The target is a putative pre-16S rRNA nuclease from bacteria.

Target sequence: MSIVLGIDVGDVRVGLALSDEQRKVATPYKTVQKSQGNAEKEILTLIEQRGIDTLVVGLPLNAKGEKTEQCQKVEAFCLRLQKRASITIHFVDEHLTSEAAKERLGLSGAKAQAAHKKGLIDSVAASIILQEYLDSIR

Starting nanobody binder, numbered sequentially along the chain: QVQLVETGGGLVQAGGSLRLSCATSGFTVSEAMGGWYRQAPGKERELVASITTSGSTYYADSVKGRFTISRDNAKNTISLEMNSLKPDDTAVYYCNISGMTPRGSSNWGQGTQVTVSS

Here is the predicted structure of the unmutated complex.
């Protein structure tokens, strides 16, 4: 069974997480810069190398569960991947996922700012997104 | 659970038209990205057309101007109108839906064969 790739699409960076082969546990993997298509290239390479056919992508709904302008950017990112890879995409509601990642890491204040700059929050957010999906299919 | 059923394929002569339909359950198509892919023998599956939740569309260069993707929220379907068909359009056509899936079902259908005779 192929592993699943979790993705947190941000404005500047993209957080990545991977499942285990049994699709039970999500683990933060890495954070990639978004500029100049670098994130898409990294993801497409990972899809090919690992035989990934399933992506779980955070969709930034507002508190009412409504789509935001950022959702359109996420969909555009997904379309760019779909042009180059035959993949299944599942969306997960990710409002408050960044706050959940900060809580999971025990971060506040200056430590949260430093961790955010280094991309730690992005990959943990991706793992939270992915884990929500994995839990939903058990 | 999510189910996708493609219909509308068949044999048609070059220059003819077909309309493919993708009936969905488990999704609300207005809340999902829809797409049509095709796979010819010995080739990789390729994206043919897609439509976002806002209604923005994409078409592969090989079908632009001949194919039209649309969404019917009342019927909960995504359709592909194919005009001026060419032998090179011969393939199995697959519907794909990207949305808020409540279960781990595949969001690919089984496919429908389109054969364009010269």
């Amino acid at each position: 069974m192929s592993i699943v790739l979790g993705i947190d699409v941000g404005d500047v960076r993209v957080g990545l997480a991977l499942s285990d082969e049994q699709r039970k546990v999500a683990t933060p993997y890495k954070t990639v810069q978004k500029s100049q298509g670098n994130a898409e290239k990294e993801i497409l390479t990972l899809i090919e190398q690992r035989g990934i056919d399933t992506l779980v992508v955070g969709l930034p709904l507002n508190a009412k569960g409504e789509k935001t302008e950022q959702c359109q950017k996420v969909e555009a990112f997904c379309l760019r991947l779909q042009k180059r890879a035959s993949i299944t995409i599942h969306f997960v509601d990710e409002h408050l996922t960044s706050e959940a990642a900060k809580e999971r890491l025990g971060l506040s204040g200056a430590k949260a700012q430093a961790a955010h700059k280094k991309g730690l929050i992005d990959s943990v957010a991706a793992s939270i997104i992915l884990q929500e999906y994995l839990d939903s299919i058990r | 659970q999510v189910q996708l059923v493609e219909t509308g394929g068949g044999l048609v002569q070059a220059g003819g038209s077909l309309r493919l339909s993708c009936a969905t359950s488990g999704f609300t198509v207005s809340e999902a990205m829809g797409g049509w892919y095709r796979q010819a023998p010995g080739k990789e599956r390729e994206l043919v057309a897609s439509i976002t939740t806002s209604g923005s569309t994409y078409y592969a260069d090989s079908v632009k101007g001949r194919f039209t993707i649309s969404r019917d929220n009342a019927k909960n379907t995504i359709s592909l109108e194919m005009n001026s068909l060419k032998p090179d359009d011969t393939a199995v056509y697959y519907c794909n839906i990207s949305g808020m899936t409540p279960r781990g079902s595949s969001n690919w259908g089984q496919g429908t064969q389109v054969t364009v005779s010269s």

All structures and effects on binding are computed predictions, not measurements.

Trial 1, Y58→L: predicted binding deteriorates sharply versus the starting design. In the binder's CDR2, Y58 rests against target L79 and K83, and leucine reaches both as well. The partners alone do not explain the loss, but a small branched side chain may cover them less well than tyrosine does.

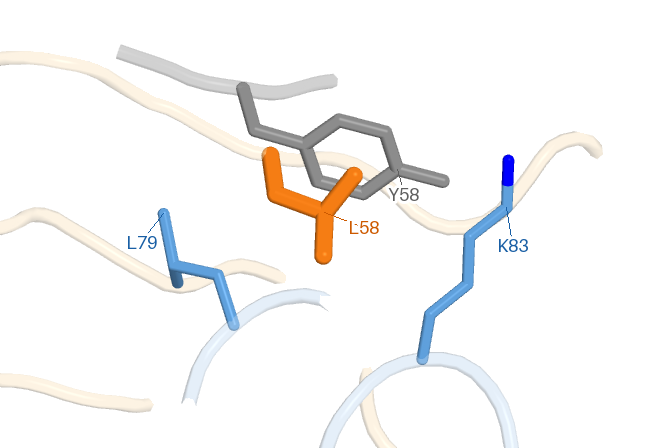
Y58→L beside target L79 and K83, with the old side chain in gray, the new one in orange and target residues in blue. Only one of the repeated predictions is pictured each time, with dashes for its possible hydrogen bonds; the text counts only contacts that most of the models share.

In trial 2, the E31→R form is predicted to perform worse than the starting design. E31 in CDR1 makes a backbone hydrogen bond to target K67, whereas arginine loses it and only grazes target G65. A positive charge near that lysine may push the loop away.

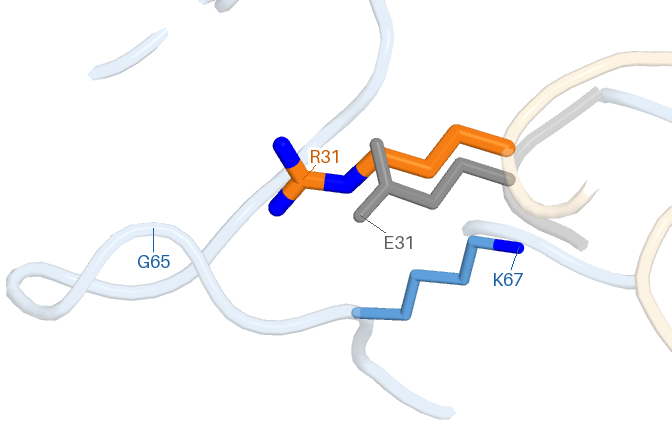
E31→R with target G65 and K67.

Modelled binding with N96→G/S98→E, in trial 3, worsens greatly. Originally, CDR3 residue S98 hydrogen-bonds to target Q82, and N96 brushes target Q82, I87 and T88. The variant has no reliable placement. Glycine could loosen the loop, or glutamate could crowd the serine's site.

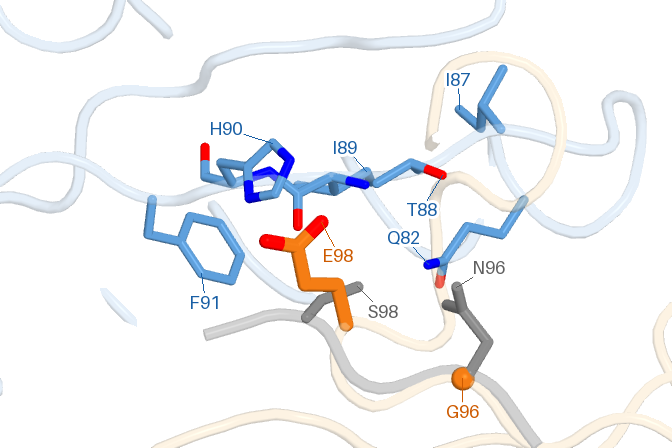
N96→G/S98→E laid onto the earlier pose, near target Q82, I87, T88 and I89.

With Y58→L/I97→V in place for trial 4, predicted binding falls steeply. The added mutation shortens a CDR3 residue that lightly touches target I89, and the new pose is uncertain. Y58→L was already damaging alone, so valine's effect cannot be judged.

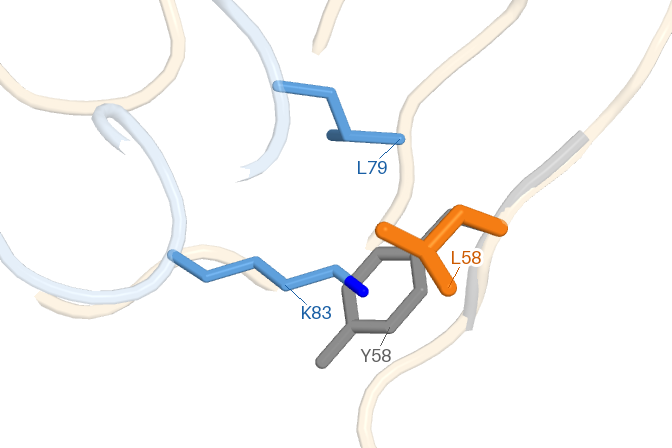
Y58→L laid onto the earlier pose, beside target L79 and K83.

For predicted binding, trial 5's T52→I is about neutral. Both side chains only skim target E75 from CDR2, suggesting that the threonine hydroxyl matters little here. The starting design remains the best design so far.

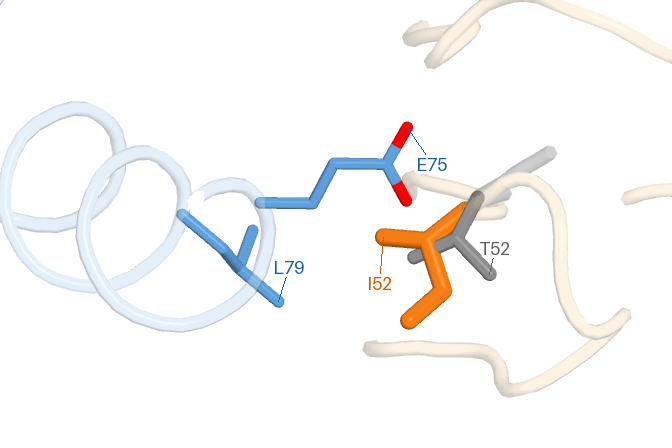
T52→I near target E75 and L79.

With E31→R/M33→L in trial 6, the binder's computed affinity falls a long way. M33 in CDR1 normally nestles against target E75, L79 and F91, but this variant cannot be placed confidently. Branched leucine may fit less well than flexible methionine, although E31→R carries its own penalty.

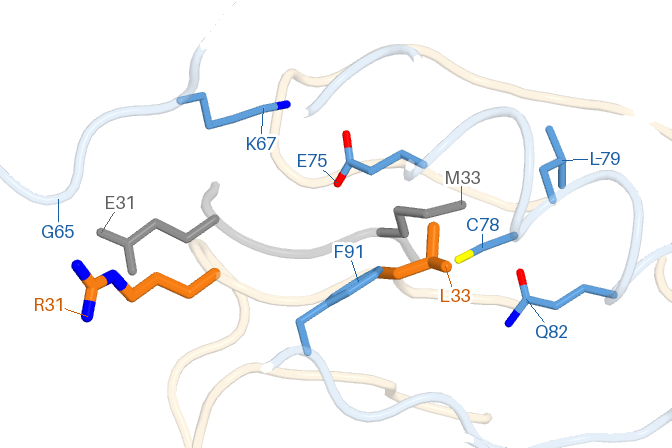
E31→R/M33→L with target residues including K67, E75, L79 and F91.

Trial 7, T53→D/N107→F: predicted binding deteriorates severely versus the best design so far. T53 in CDR2 had hydrogen-bonded to target E75, and N107 in CDR3 to the backbone of target I89. No dependable pose emerges. Aspartate may repel E75, and phenylalanine replaces a polar group with bulk, so either could contribute.

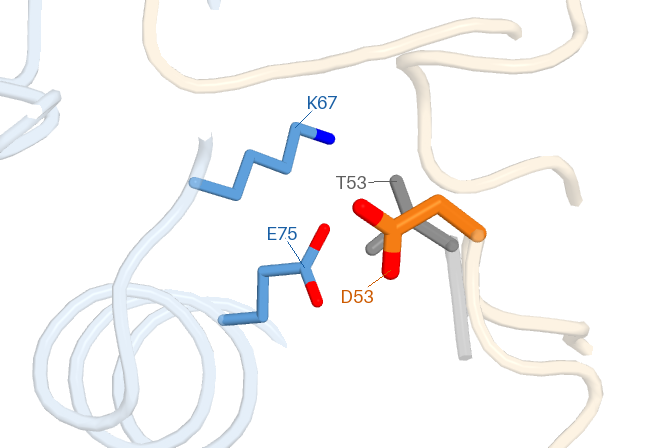
T53→D laid onto the earlier pose, near target K67 and E75.

Against the target, trial 8's G99→F form is expected to perform worse than the best design so far. This CDR3 position keeps its backbone-to-backbone hydrogen bond with target F91, but binder T101 loses its hydrogen bond and packing with target H90. The added ring may disturb the neighbouring stretch of loop.

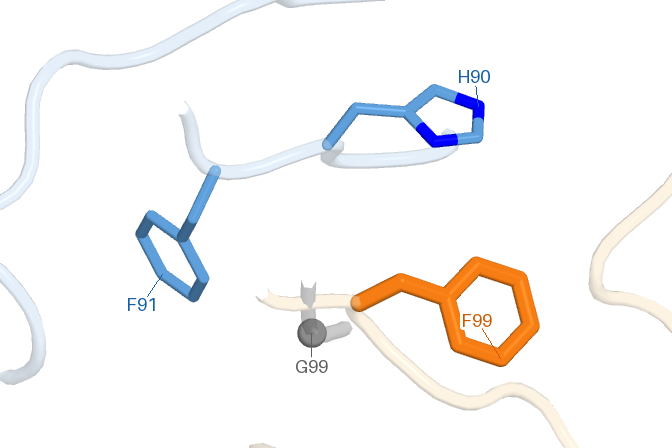
G99→F beside target H90 and F91.

Predicted binding with Y58→F, in trial 9, worsens greatly. The ring still lies against target L79 and K83, yet binder S98 loses its bond to target Q82, and binder T101 leaves target H90. Both leucine and phenylalanine lack tyrosine's hydroxyl, which suggests that this group matters, though the contacts show no hydrogen bond from it to the target.

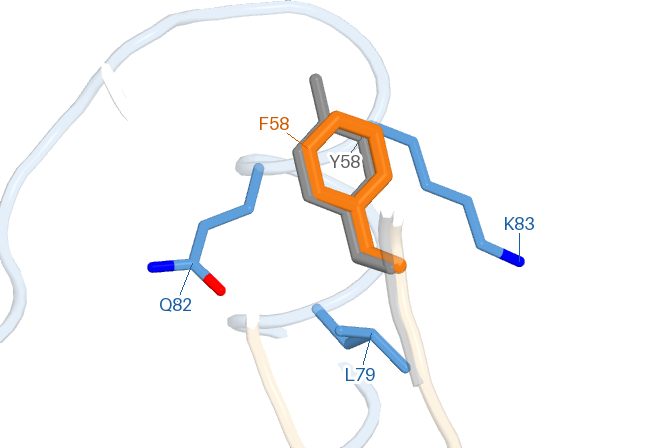
Y58→F with target L79, Q82 and K83, the old binder laid onto the new pose.

With T53→S/M100→F in place for trial 10, predicted binding rises. In CDR2, serine keeps the hydrogen bond to target E75, adds a backbone bond to it, and also bonds to target K67. In CDR3, phenylalanine retains methionine's contacts with target F91, V92 and D93 and reaches L59. A compact hydroxyl plausibly suits the charged site and a ring the largely hydrophobic patch, but their contributions cannot be separated. Both mutations are carried forward in the best design so far.

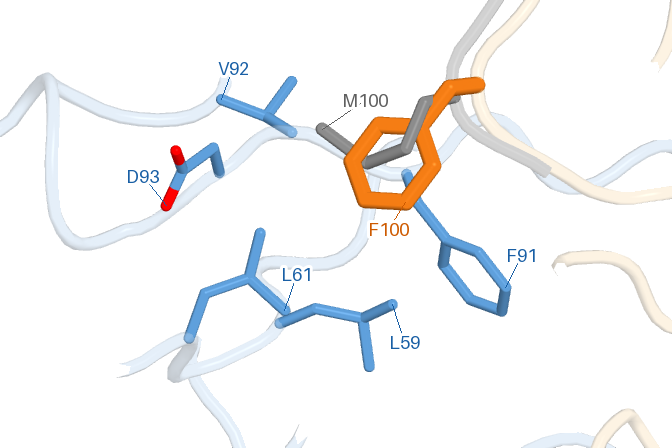
M100→F among target L59, L61, F91, V92 and D93.

For modelled binding, trial 11's S50→K/Y58→F is strongly detrimental. Where S50 in CDR2 hardly met the target, lysine leans on target L79 and hydrogen-bonds to Q82, while binder L47 loses contact with Q82. Added contacts need not mean a better design, although Y58→F, costly on its own, obscures lysine's effect.

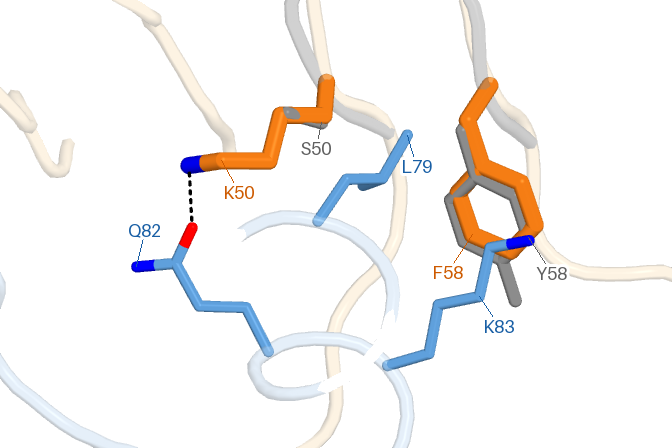
S50→K/Y58→F with target L79, Q82 and K83.

With M33→T/S53→T in trial 12, predicted affinity drops steeply. The pose becomes unreliable. Threonine is probably too short to replace binder M33 against target E75, C78, L79 and F91, and the reversal at position 53 may give up serine's extra hydrogen bonds. The trial isolates neither effect.

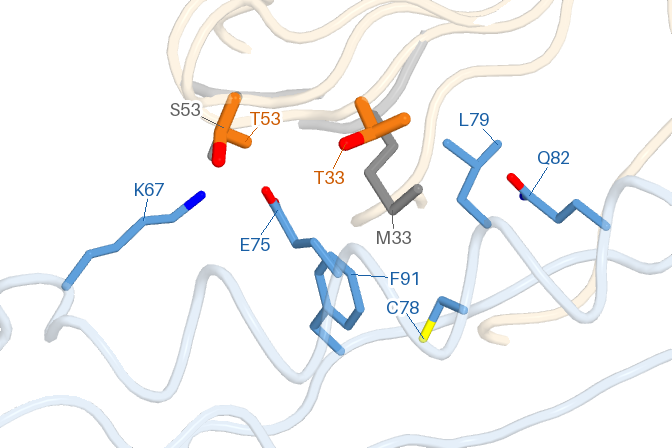
M33→T/S53→T laid onto the earlier pose, near target K67, E75, L79 and F91.

Trial 13, S98→K/F100→Y: computed binding deteriorates sharply versus the best design so far. Binder S98 had contacted target Q82 and I89, and binder F100 the patch around target F91, but the variant finds no trustworthy pose. Lysine may be too long for its site, or tyrosine's hydroxyl may be costly to bury.

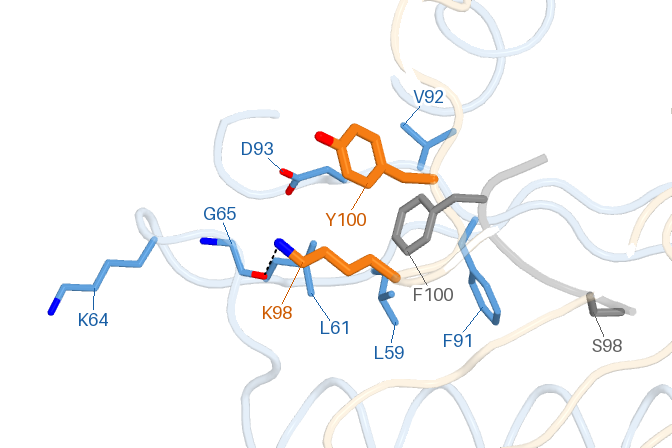
S98→K/F100→Y with target residues including L59, L61, F91 and D93.

In trial 14, the T28→S form is predicted to perform worse than the best design so far. Neither residue at this CDR1 position contacts the target consistently, and binder R103 even gains a contact with target I137. The interface does not explain the decline.

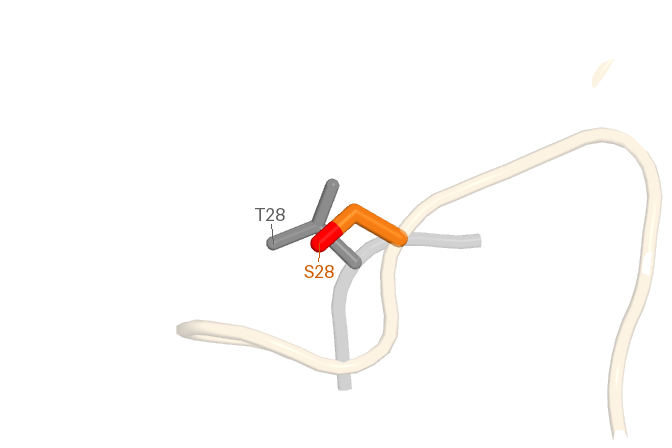
T28→S, with no target residue close enough to draw.

Expected binding with T57→I, in trial 15, holds roughly steady. This CDR2 position has no lasting target contact before or after, which may be why it tolerates a hydrophobic replacement. The mutation is not kept.

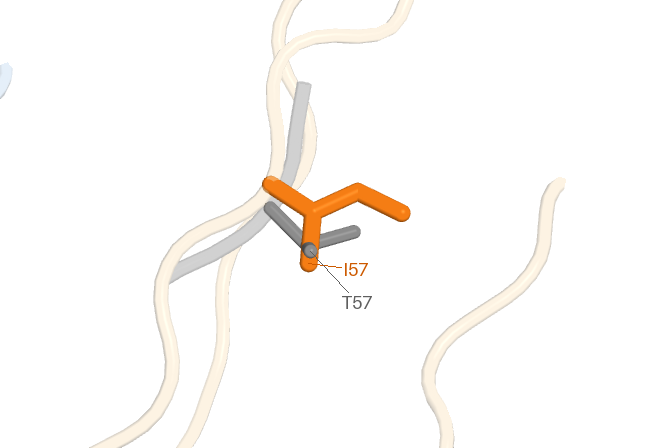
T57→I, with no target residue within drawing range.

With G99→Q in place for trial 16, predicted binding falls sharply. The backbone bond to target F91 survives, but the binder shifts, separating its S98 from target Q82 and its F100 from target L59. Together with G99→F, this suggests that the loop depends on glycine's small size or backbone freedom.

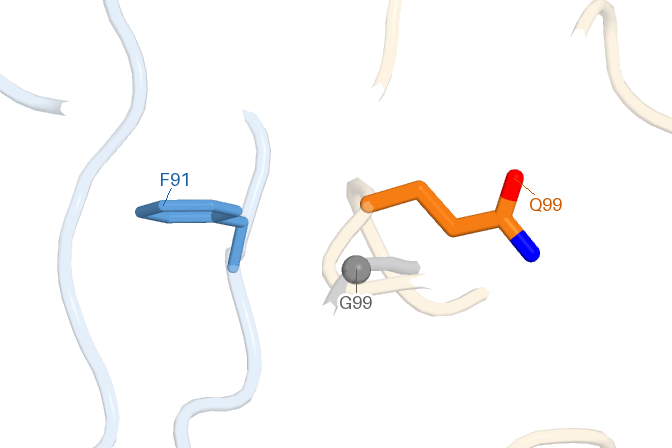
G99→Q beside target F91.

For predicted binding, trial 17's G34→S is beneficial. Neither residue at this CDR1 position makes a stable target contact, but the binder's framework R45 gains a hydrogen bond to target S86. The effect is presumably indirect, perhaps through a steadier backbone next to binder M33. The mutation joins the best design so far.

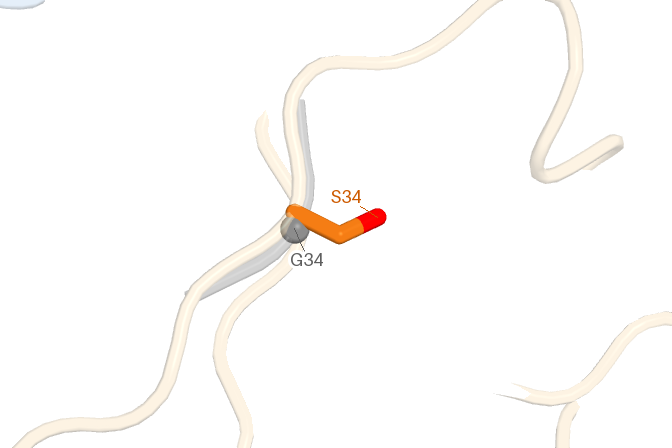
G34→S, with no target residue near enough to show.

With S53→N in trial 18, the binder's predicted affinity falls greatly. Asparagine keeps contact with target K67 but loses serine's hydrogen bonds to target E75, and the bonds from binder E31 and R45 also disappear. The larger amide seems unable to bridge the two charged residues as a small hydroxyl does.

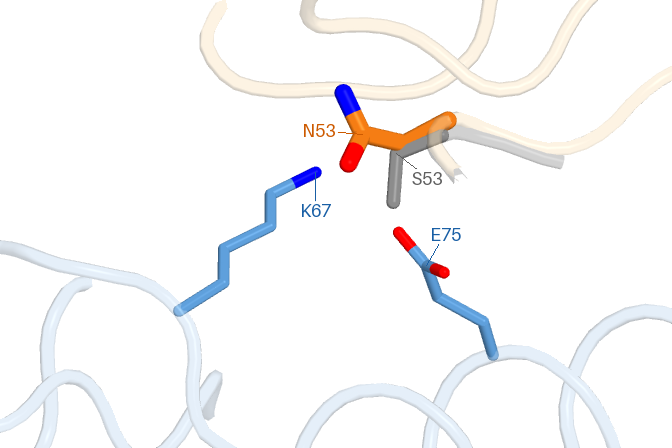
S53→N with target K67 and E75.

The best design overall carries G34→S/T53→S/M100→F. It is predicted to bind far better than the start, with a confidently modelled interface.

Final sequence: QVQLVETGGGLVQAGGSLRLSCATSGFTVSEAMSGWYRQAPGKERELVASITSSGSTYYADSVKGRFTISRDNAKNTISLEMNSLKPDDTAVYYCNISGFTPRGSSNWGQGTQVTVSS

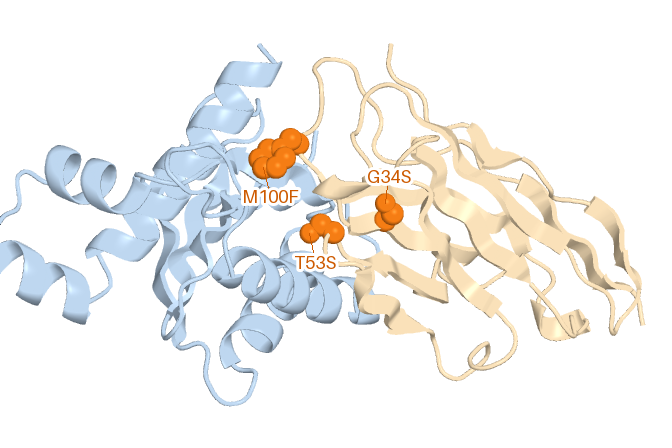
The final complex, with the target in pale blue, the binder in pale orange and side chains that differ from the start as orange spheres.

The predictions favor a binder that grips both the target's helical face, around E75 to K83, and its strand from T88 to D93. On the helical face, they favor flexible, hydrophobic M33, tyrosine at binder position 58, and a small hydroxyl at 53 bridging target K67 and E75. Along the strand, they favor small, polar S98, glycine at 99 pairing with the backbone of target F91, a nonpolar ring at 100, and T101 against target H90. Binder E31 and framework residues R45, L47 and W108 add support, while T28 and S34 appear to help indirectly.

The predictions argue against removing the hydroxyl of binder Y58, adding a bulky side chain at 99, or placing asparagine at 53 or arginine at 31. Charges at binder positions 50, 53 and 98 and replacements for M33 also look risky, though these appear only in paired mutations.